# Substitutions in a minibinder against a DJ-1/PfpI domain-containing protein

The target is a DJ-1/PfpI domain-containing protein from Eubacteriales.

Target sequence: MVYIFHVDGYEDTEMIAPLDMLTRAGIPVTRVGVTGKTITSKMGMTIEADILPEQLDLSDCEMIFLPGGPGTKNYYDKPVIDKAIAYCVAHDCYIAAICAAPSVLAAKGVLEGKNAVCHFSVNDKMAGATVRDELVCVDGKIITGCGAAASIELGLTMVELLRGKEAADRVRHGIGYHG

Starting binder sequence: MKDYVLHALIPAEVVPRVYDFAERLLRENGLEVTRYSKKRPADAVIIIYRDPEAPPGYMIISVVVYVKDEALRERIGRELREFADRVSREYEGR

Folding the sequences together gives this model.
Amino acid sequence: MVYIFHVDGYEDTEMIAPLDMLTRAGIPVTRVGVTGKTITSKMGMTIEADILPEQLDLSDCEMIFLPGGPGTKNYYDKPVIDKAIAYCVAHDCYIAAICAAPSVLAAKGVLEGKNAVCHFSVNDKMAGATVRDELVCVDGKIITGCGAAASIELGLTMVELLRGKEAADRVRHGIGYHG
Amino acid sequence: MKDYVLHALIPAEVVPRVYDFAERLLRENGLEVTRYSKKRPADAVIIIYRDPEAPPGYMIISVVVYVKDEALRERIGRELREFADRVSREYEGR
Repeated sequence: MVYIFHVDGYEDTEMIAPLDMLTRAGIPVTRVGVTGKTITSKMGMTIEADILPEQLDLSDCEMIFLPGGPGTKNYYDKPVIDKAIAYCVAHDCYIAAICAAPSVLAAKGVLEGKNAVCHFSVNDKMAGATVRDELVCVDGKIITGCGAAASIELGLTMVELLRGKEAADRVRHGIGYHG
Repeated sequence: MKDYVLHALIPAEVVPRVYDFAERLLRENGLEVTRYSKKRPADAVIIIYRDPEAPPGYMIISVVVYVKDEALRERIGRELREFADRVSREYEGR
């Protein structure tokens, strides 16, 4: 199971593209409504979360994912986010974040000694990390994307890490990727 | 199962005291403690960070315990909360 955390103000492309890649690969996803059951994106679109924080059970967790956007501030002072991070650290699950969201991981000490990428607007908020110049960075169980432009590659990377290269290649072909 | 036992906004100056108390309490109850270990499953994780929207000089401490003994978690949570509240009030009352 991949848990995608939703906050008001999340970036639409950064949430939807990895969700689409995971779904095409048959990887189960649960959407957690951190700020409530109904979530409003950066673009003003509304979605219903699958569960609220009090319903979260991480026993089947393979990965957690934090989309970026102007709503990234909403990952602070949220016990559900701290629980999810702690679980993944303790159980060696993947932690994925994109755009400004990697700076939240850095603030919580998750990126200490790691290579990572982030949006350029938070380059100075990547405590403990070596900031790379690439679309997607994988360092052990930490996966980071630099911004909306990295969203499809981030999703394909998630599929590869969770189901292998052949599964990722099938999804890449299916979405019309030239290469 | 309730996995976290403390999530508190406390003065940054009392964080070391709350951390030390939390770590000792967990170990005295036979719980393996890590801050960000990836070596093996741990019984508890302690996370400390600044919330950008919180008042200056304050930090959040989260203590997550995922053992199945609910009575143990509840007792630990009560003791942690009582200690964190006490040291924070003493500091804020200066």

All structures and effects on binding here are computed predictions, presumably reasonable but never measured.

## Round 1: Y49N/I60N

Problem: What is the expected effect of Y49N/I60N on the starting binder, our first template?

Solution: Binding is expected to fall sharply, and the variant cannot be placed reliably. Binder strand residue Y49 lies against target Y76, D82 and K108, hydrogen-bonding to D82 and the D77 backbone. Binder I60, on another strand, touches target D77. Small, polar asparagines probably cannot fill these spaces, though the two effects are not separated.

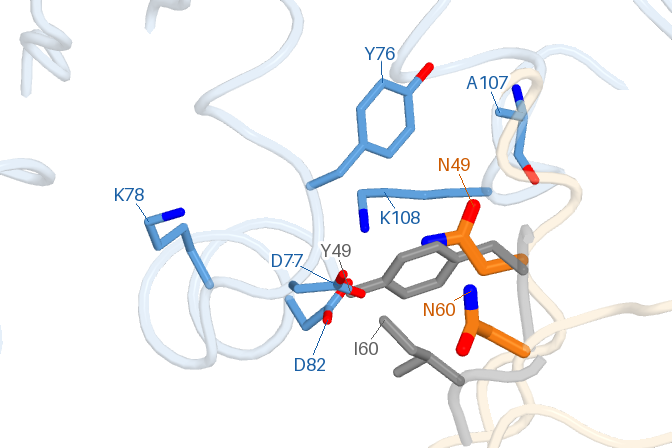
Y49N/I60N near target Y76, D77, D82 and K108, with old side chains gray, new ones orange and target residues blue. In every panel, a dashed line is a polar contact in that particular model; the text follows the consensus of the predictions, so the two can differ.

## Round 2: D3N/E53D

Problem: Is D3N/E53D worth making?

Solution: Probably not; predicted binding drops steeply. In the template's loops, D3 forms a salt bridge with target K83, and E53 another with target K73. One substitution removes a charge, the other shortens a side chain, and no dependable complex emerges. Either could be responsible.

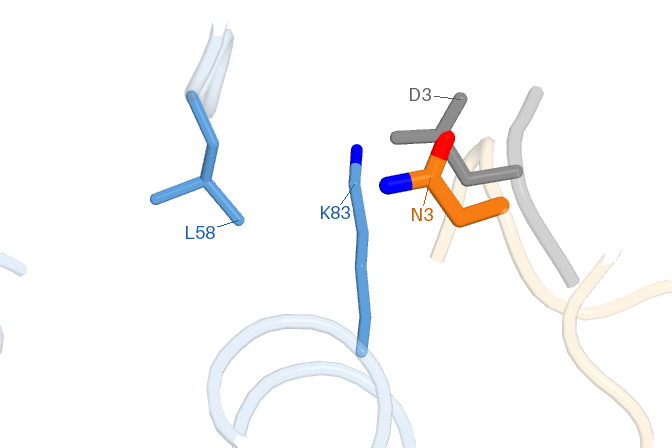
D3N overlaid on the template's complex, near target L58 and K83.

## Round 3: E53D

Problem: Explain what E53D alone does to binding.

Solution: It severely impairs predicted binding, again leaving the binder's placement uncertain. Aspartate keeps the charge but is one carbon shorter, perhaps too short to reach target K73. This substitution suffices for a loss like that in round 2, so the effect of D3N remains unknown.

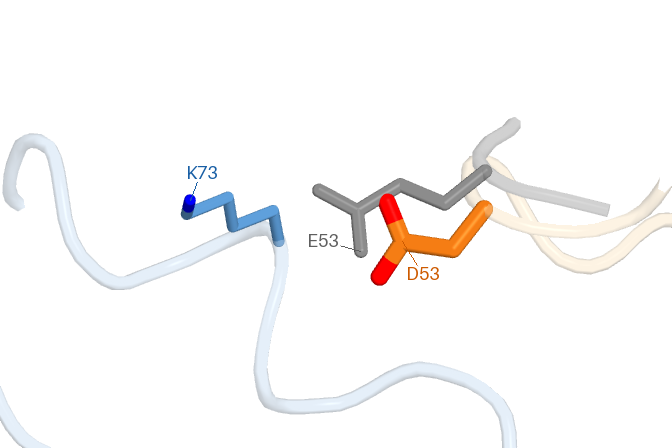
E53D overlaid on the template's complex, near target K73.

## Round 4: H7K

Problem: Should the H7K variant bind worse than the template?

Solution: Yes, far worse by prediction, with no trustworthy arrangement on the target. On the binder's first strand, H7 hydrogen-bonds to target D77 and D82 and rests against D77 and P79. Lysine might seem to suit two acids, but its flexible chain probably cannot reproduce the ring's geometry.

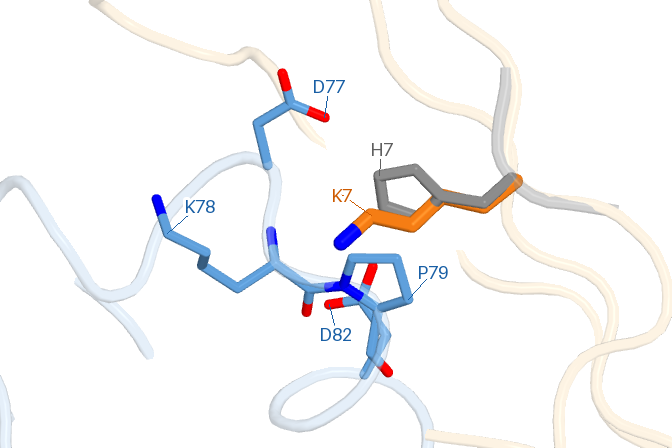
H7K overlaid on the template's complex, near target D77, P79 and D82.

## Round 5: D3W/Y49K

Problem: What should we expect from D3W/Y49K?

Solution: Expect much weaker binding. Tryptophan cannot keep binder D3's salt bridge to target K83, and lysine lacks the ring that binder Y49 sets against target Y76, D82 and K108. The complex is too uncertain to show new contacts, and neither substitution can be singled out.

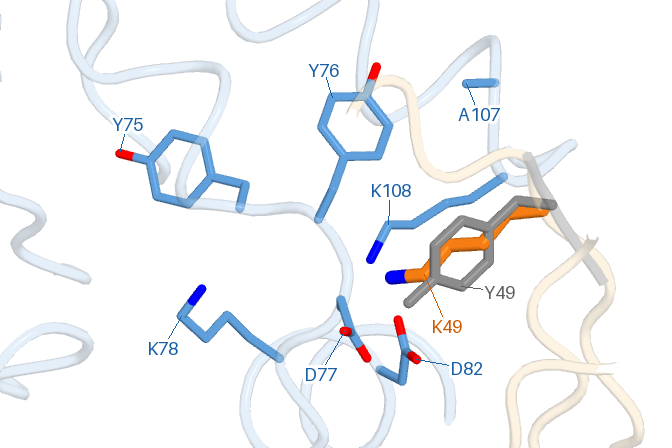
Y49K overlaid on the template's complex, near target Y76, D77, D82 and K108.

## Round 6: H7Q

Problem: Consider H7Q. Is it worthwhile?

Solution: Probably not; a large loss of binding is predicted, and the binder finds no convincing position. Glutamine can form hydrogen bonds, yet like lysine it fails to replace histidine beside target D77, P79 and D82. Together, the two results suggest that the ring's shape matters.

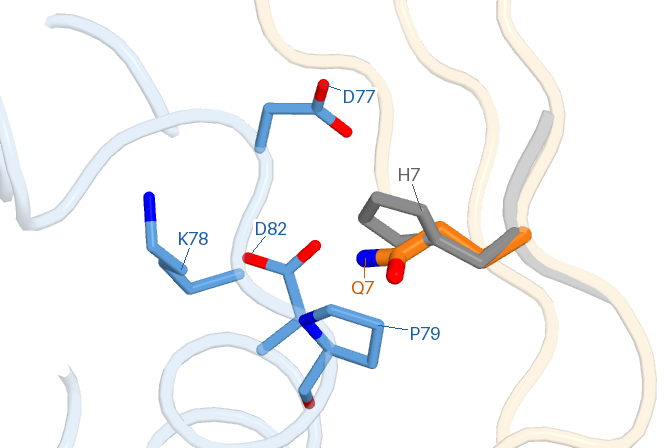
H7Q overlaid on the template's complex, near target D77, P79 and D82.

## Round 7: Y36P

Problem: Explain how Y36P affects binding.

Solution: It greatly enhances predicted binding, and this variant becomes the template. Binder loop residue Y36 touches target V89, K108, G109 and V110 and hydrogen-bonds to the K108 backbone. Proline gives up that bond and the V89 contact, but its neighbours gain. Binder S37 makes a backbone-to-backbone hydrogen bond with target G109 and meets target E112, while binder K39 reaches target V89. Proline's rigidity may hold the loop in a better-fitting shape.

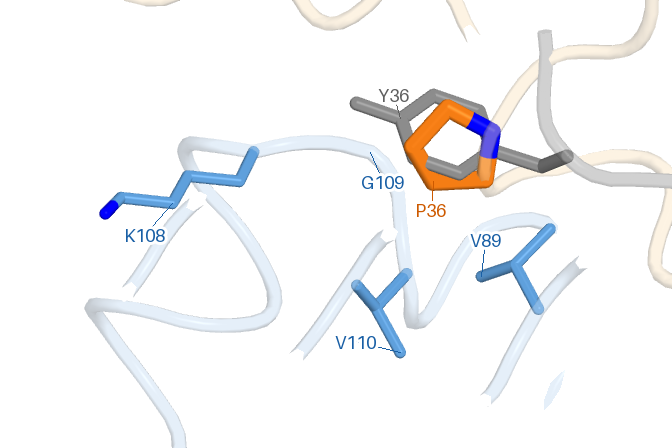
Y36P beside target V89, K108, G109 and V110.

## Round 8: M1Q

Problem: Should M1Q bind worse than the new template?

Solution: Yes, it is predicted to bind far worse. The binder's terminal M1 only grazes target E54 and K83. Glutamine holds no lasting contact, and the binder sits differently. Such faint contacts do not explain so large a loss.

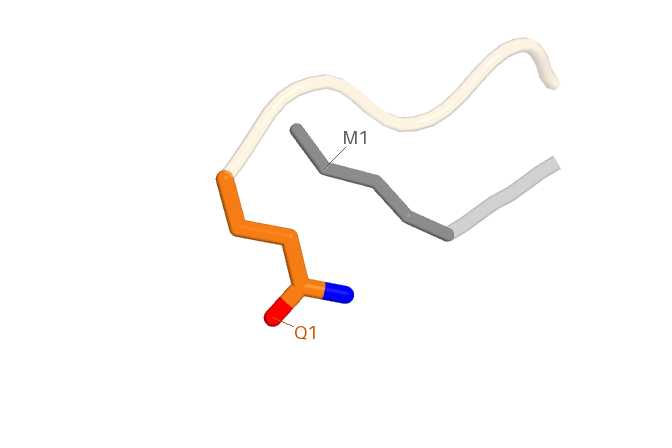
M1Q, with the template superimposed on the variant's placement and no target residue close enough to draw.

## Round 9: R35W/Y66F

Problem: What is the expected effect of R35W/Y66F?

Solution: Binding is expected to diminish greatly. Binder loop position 35 merely brushes target V89 with either side chain. In another binder loop, F66 keeps tyrosine's contacts with target A86, Y87, A90 and H91 but loses its hydrogen bonds to the K83 and Y87 backbones. Binder R40 also loses its backbone hydrogen bond with target V89. This round alone cannot assign the blame.

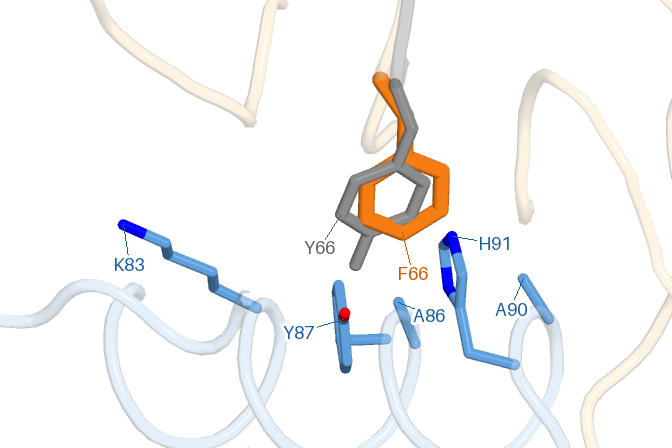
Y66F beside target K83, A86, Y87, A90 and H91.

## Round 10: K2E

Problem: Is K2E worth adopting?

Solution: Not for binding; little change is expected. Neither side chain at this binder loop position engages the target consistently, which probably explains why charge reversal is tolerated. Elsewhere, binder E53 regains a salt bridge to target K73 that the current template lacks, while binder K39 leaves target I142.

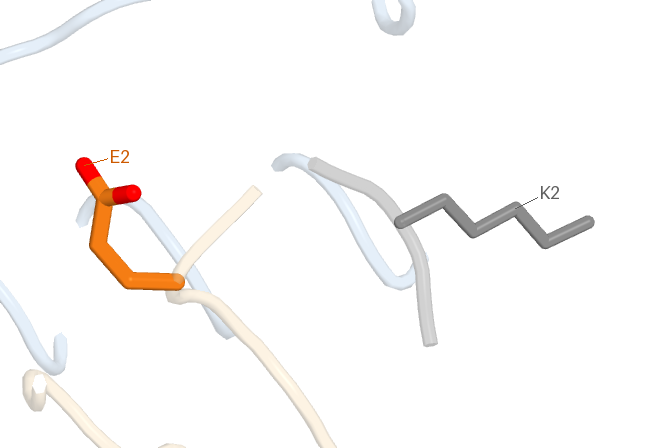
K2E, with the template superimposed on the variant's placement and no target residue close enough to draw.

## Round 11: Y66F

Problem: Explain what Y66F does by itself.

Solution: It enhances predicted binding and joins Y36P in the template. The ring still nestles against target A86, Y87, A90 and H91, without the hydroxyl's two backbone hydrogen bonds. Perhaps those bonds do not repay the cost of taking a hydroxyl out of water. The loss in round 9 now points to R35W, at least in that pairing.

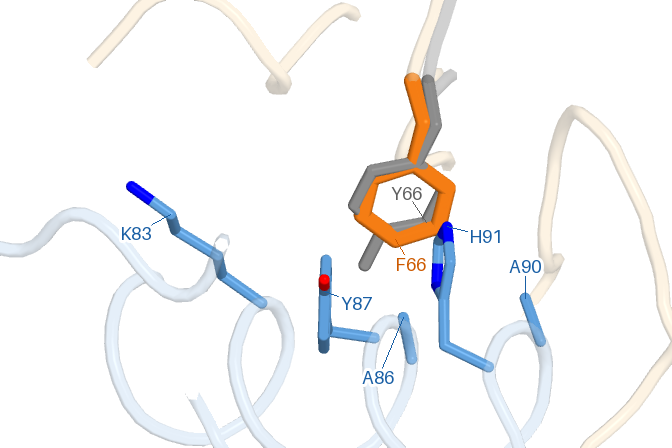
Y66F beside target K83, A86, Y87, A90 and H91.

## Round 12: K39M

Problem: Should the K39M variant bind less well than the template?

Solution: No, about the same by prediction. Binder loop residue K39 touches target V89 and I142 and hydrogen-bonds to the target's V110 backbone. Methionine keeps V89 and trades the others for target D92 and K141, apparently an even exchange.

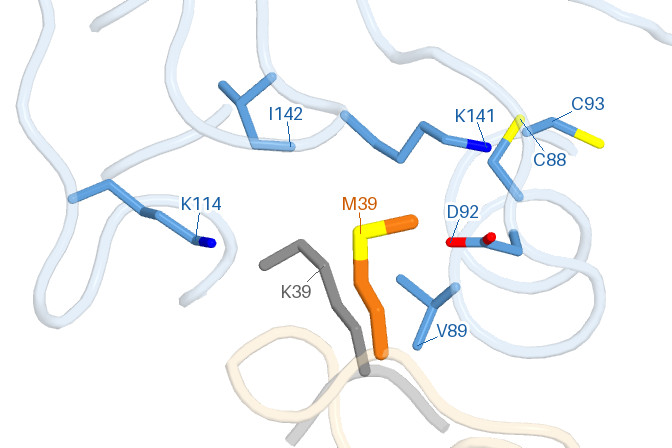
K39M among target V89, D92, K141 and I142.

## Round 13: I47Q

Problem: In brief, what effect should I47Q have?

Solution: It is expected to weaken binding severely. On the binder's second strand, I47 fits against target D82, I85, A86 and K108. Glutamine maintains none of these contacts, and the binder shifts position. A polar amide probably suits this patch poorly, given the nonpolar I85 and A86.

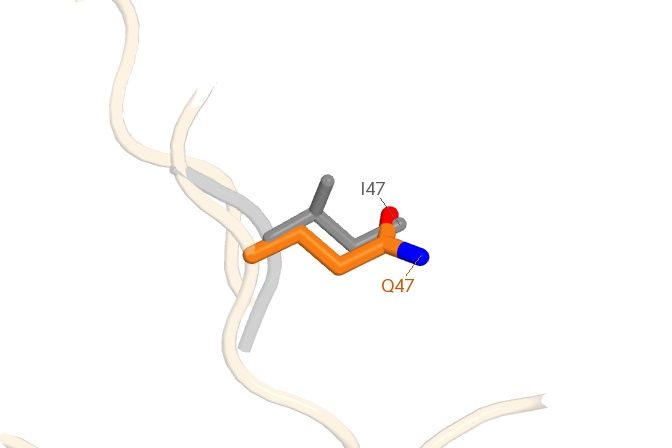
I47Q, with the template superimposed on the variant's placement and no target residue close enough to draw.

## Round 14: Y49E

Problem: Would Y49E pay off?

Solution: Probably not; predicted binding falls steeply, and no reliable complex forms in the model. Glutamate removes the ring lying against target Y76 and K108 and would bring negative charge near target D77 and D82. Asparagine and lysine here also appear in poorly faring variants, but only this round isolates position 49.

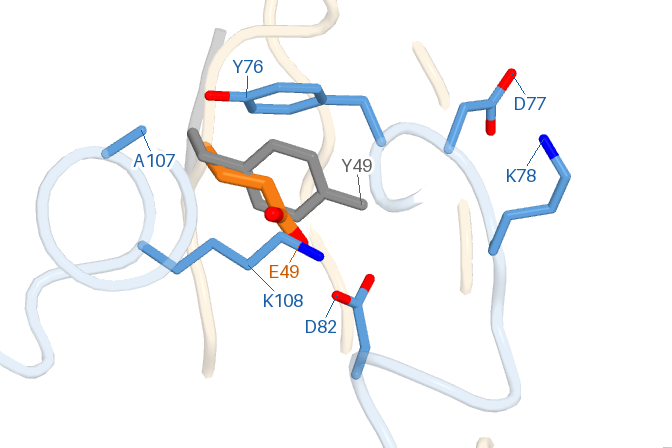
Y49E overlaid on the template's complex, near target Y76, D77, D82 and K108.

## Round 15: A42I

Problem: Explain what A42I does to binding.

Solution: It strongly impairs predicted binding. Binder loop residue A42 scarcely reaches target A90, whereas isoleucine presses against it. However, binder D3 loses its salt bridge to target K83, and binder P36 and S37 lose their hold on target G109. The added bulk may gain one contact by disturbing others.

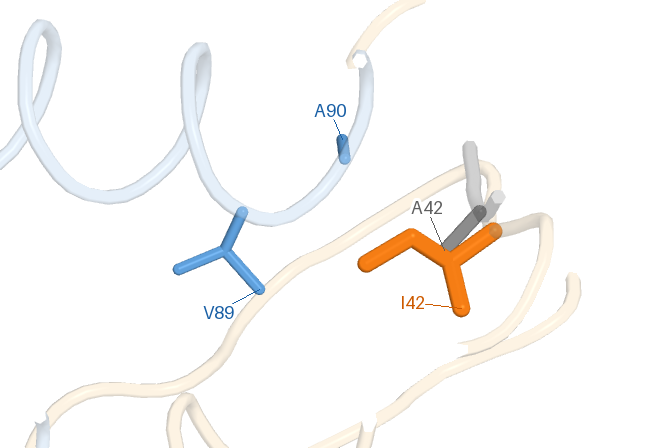
A42I beside target V89 and A90.

## Round 16: S37A

Problem: Should S37A bind worse than the template?

Solution: No, predicted binding is about equal. Alanine keeps this binder loop's contact with target E112 and its backbone hydrogen bond to target G109, which needs no serine hydroxyl. Binder P36 gains contact with target K108, while binder M1 loses contact with target K83.

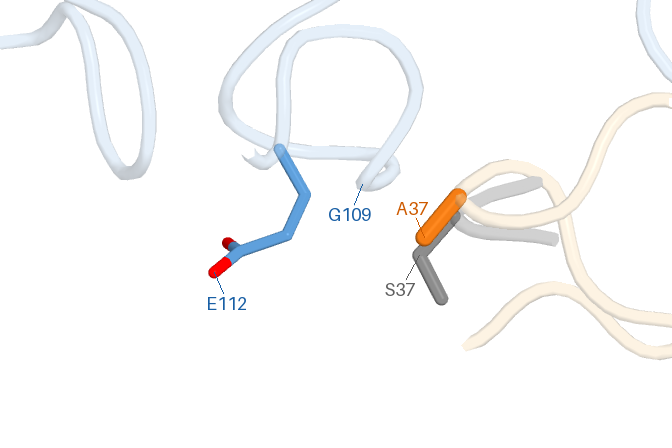
S37A beside target G109 and E112.

## Round 17: K39R

Problem: What is the expected effect of K39R?

Solution: Essentially none is expected, so the template keeps K39. Arginine retains target V89 and exchanges target I142 and V110 for contact with K141, a salt bridge with D92 and hydrogen bonds to the C88 and C93 backbones. Binder P36 gains target K108, but binder V45 loses target V89. More polar contacts need not mean stronger predicted binding.

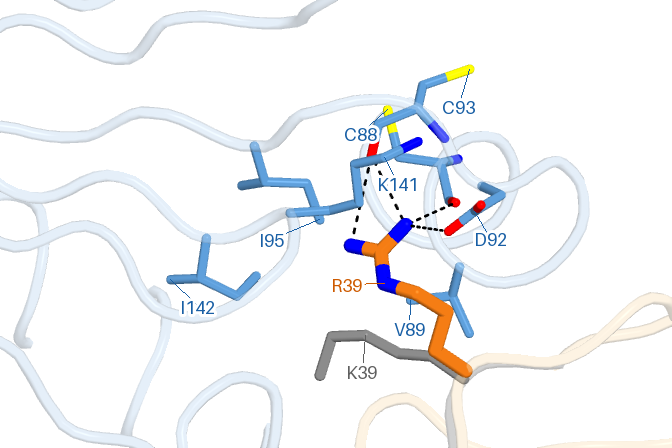
K39R among target C88, V89, D92, C93 and K141.

## Round 18: Y4V/K39R

Problem: Is the pair Y4V/K39R worth making?

Solution: Probably, yes. A gain in binding is predicted, and both substitutions enter the template. The contact changes of round 17 recur. In the binder's opening loop, V4 touches target P79 as tyrosine does, and binder M1 now settles against target P79 and V80, perhaps because valine leaves more room. Since K39R alone is neutral, the gain points to Y4V, either by itself or in cooperation with arginine.

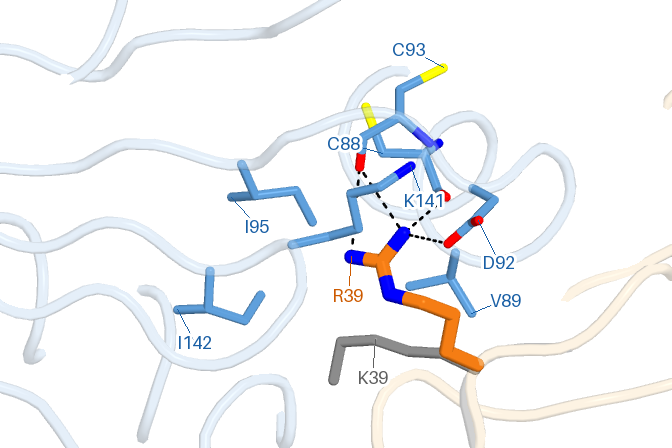
K39R among target C88, V89, D92, C93 and K141.

## The resulting design

The best design carries Y4V/Y36P/K39R/Y66F. It is predicted to bind far better than the start, with a confidently modelled interface.

Final binder sequence: MKDVVLHALIPAEVVPRVYDFAERLLRENGLEVTRPSKRRPADAVIIIYRDPEAPPGYMIISVVVFVKDEALRERIGRELREFADRVSREYEGR

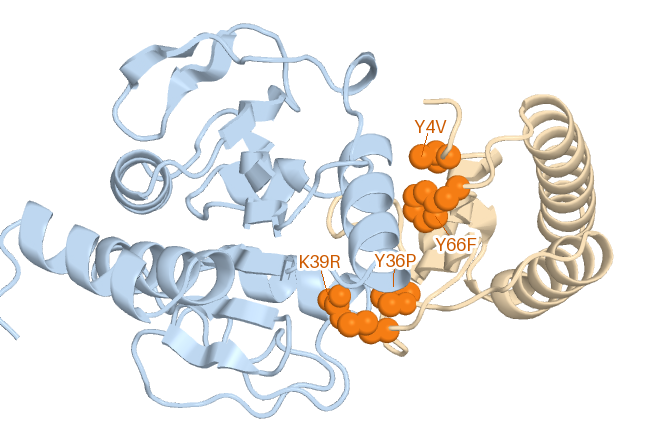
The whole final complex, with the target pale blue, the binder pale orange and side chains that differ from the start as orange spheres.

## What this target wants from a binder

The predictions favor binder strands that meet the surface around target D82 with histidine at 7, a hydrophobic isoleucine at 47 and tyrosine at 49. The two rings combine close fit with hydrogen bonds to target D77 and D82, and every variant replacing one of these three residues fares far worse.

In the binder's loops, they favor proline at 36 beside target G109, phenylalanine at 66 against target A86, Y87, A90 and H91, and valine at 4 beside target P79, tested only alongside R39. Binder positions 2, 37 and 39 tolerate the substitutions tried.

The predictions argue against adding bulk at binder A42, placing tryptophan at 35, shortening E53 or exchanging M1 for glutamine. These positions have faint or variable contacts with the target, yet changing them can cost much of the predicted binding.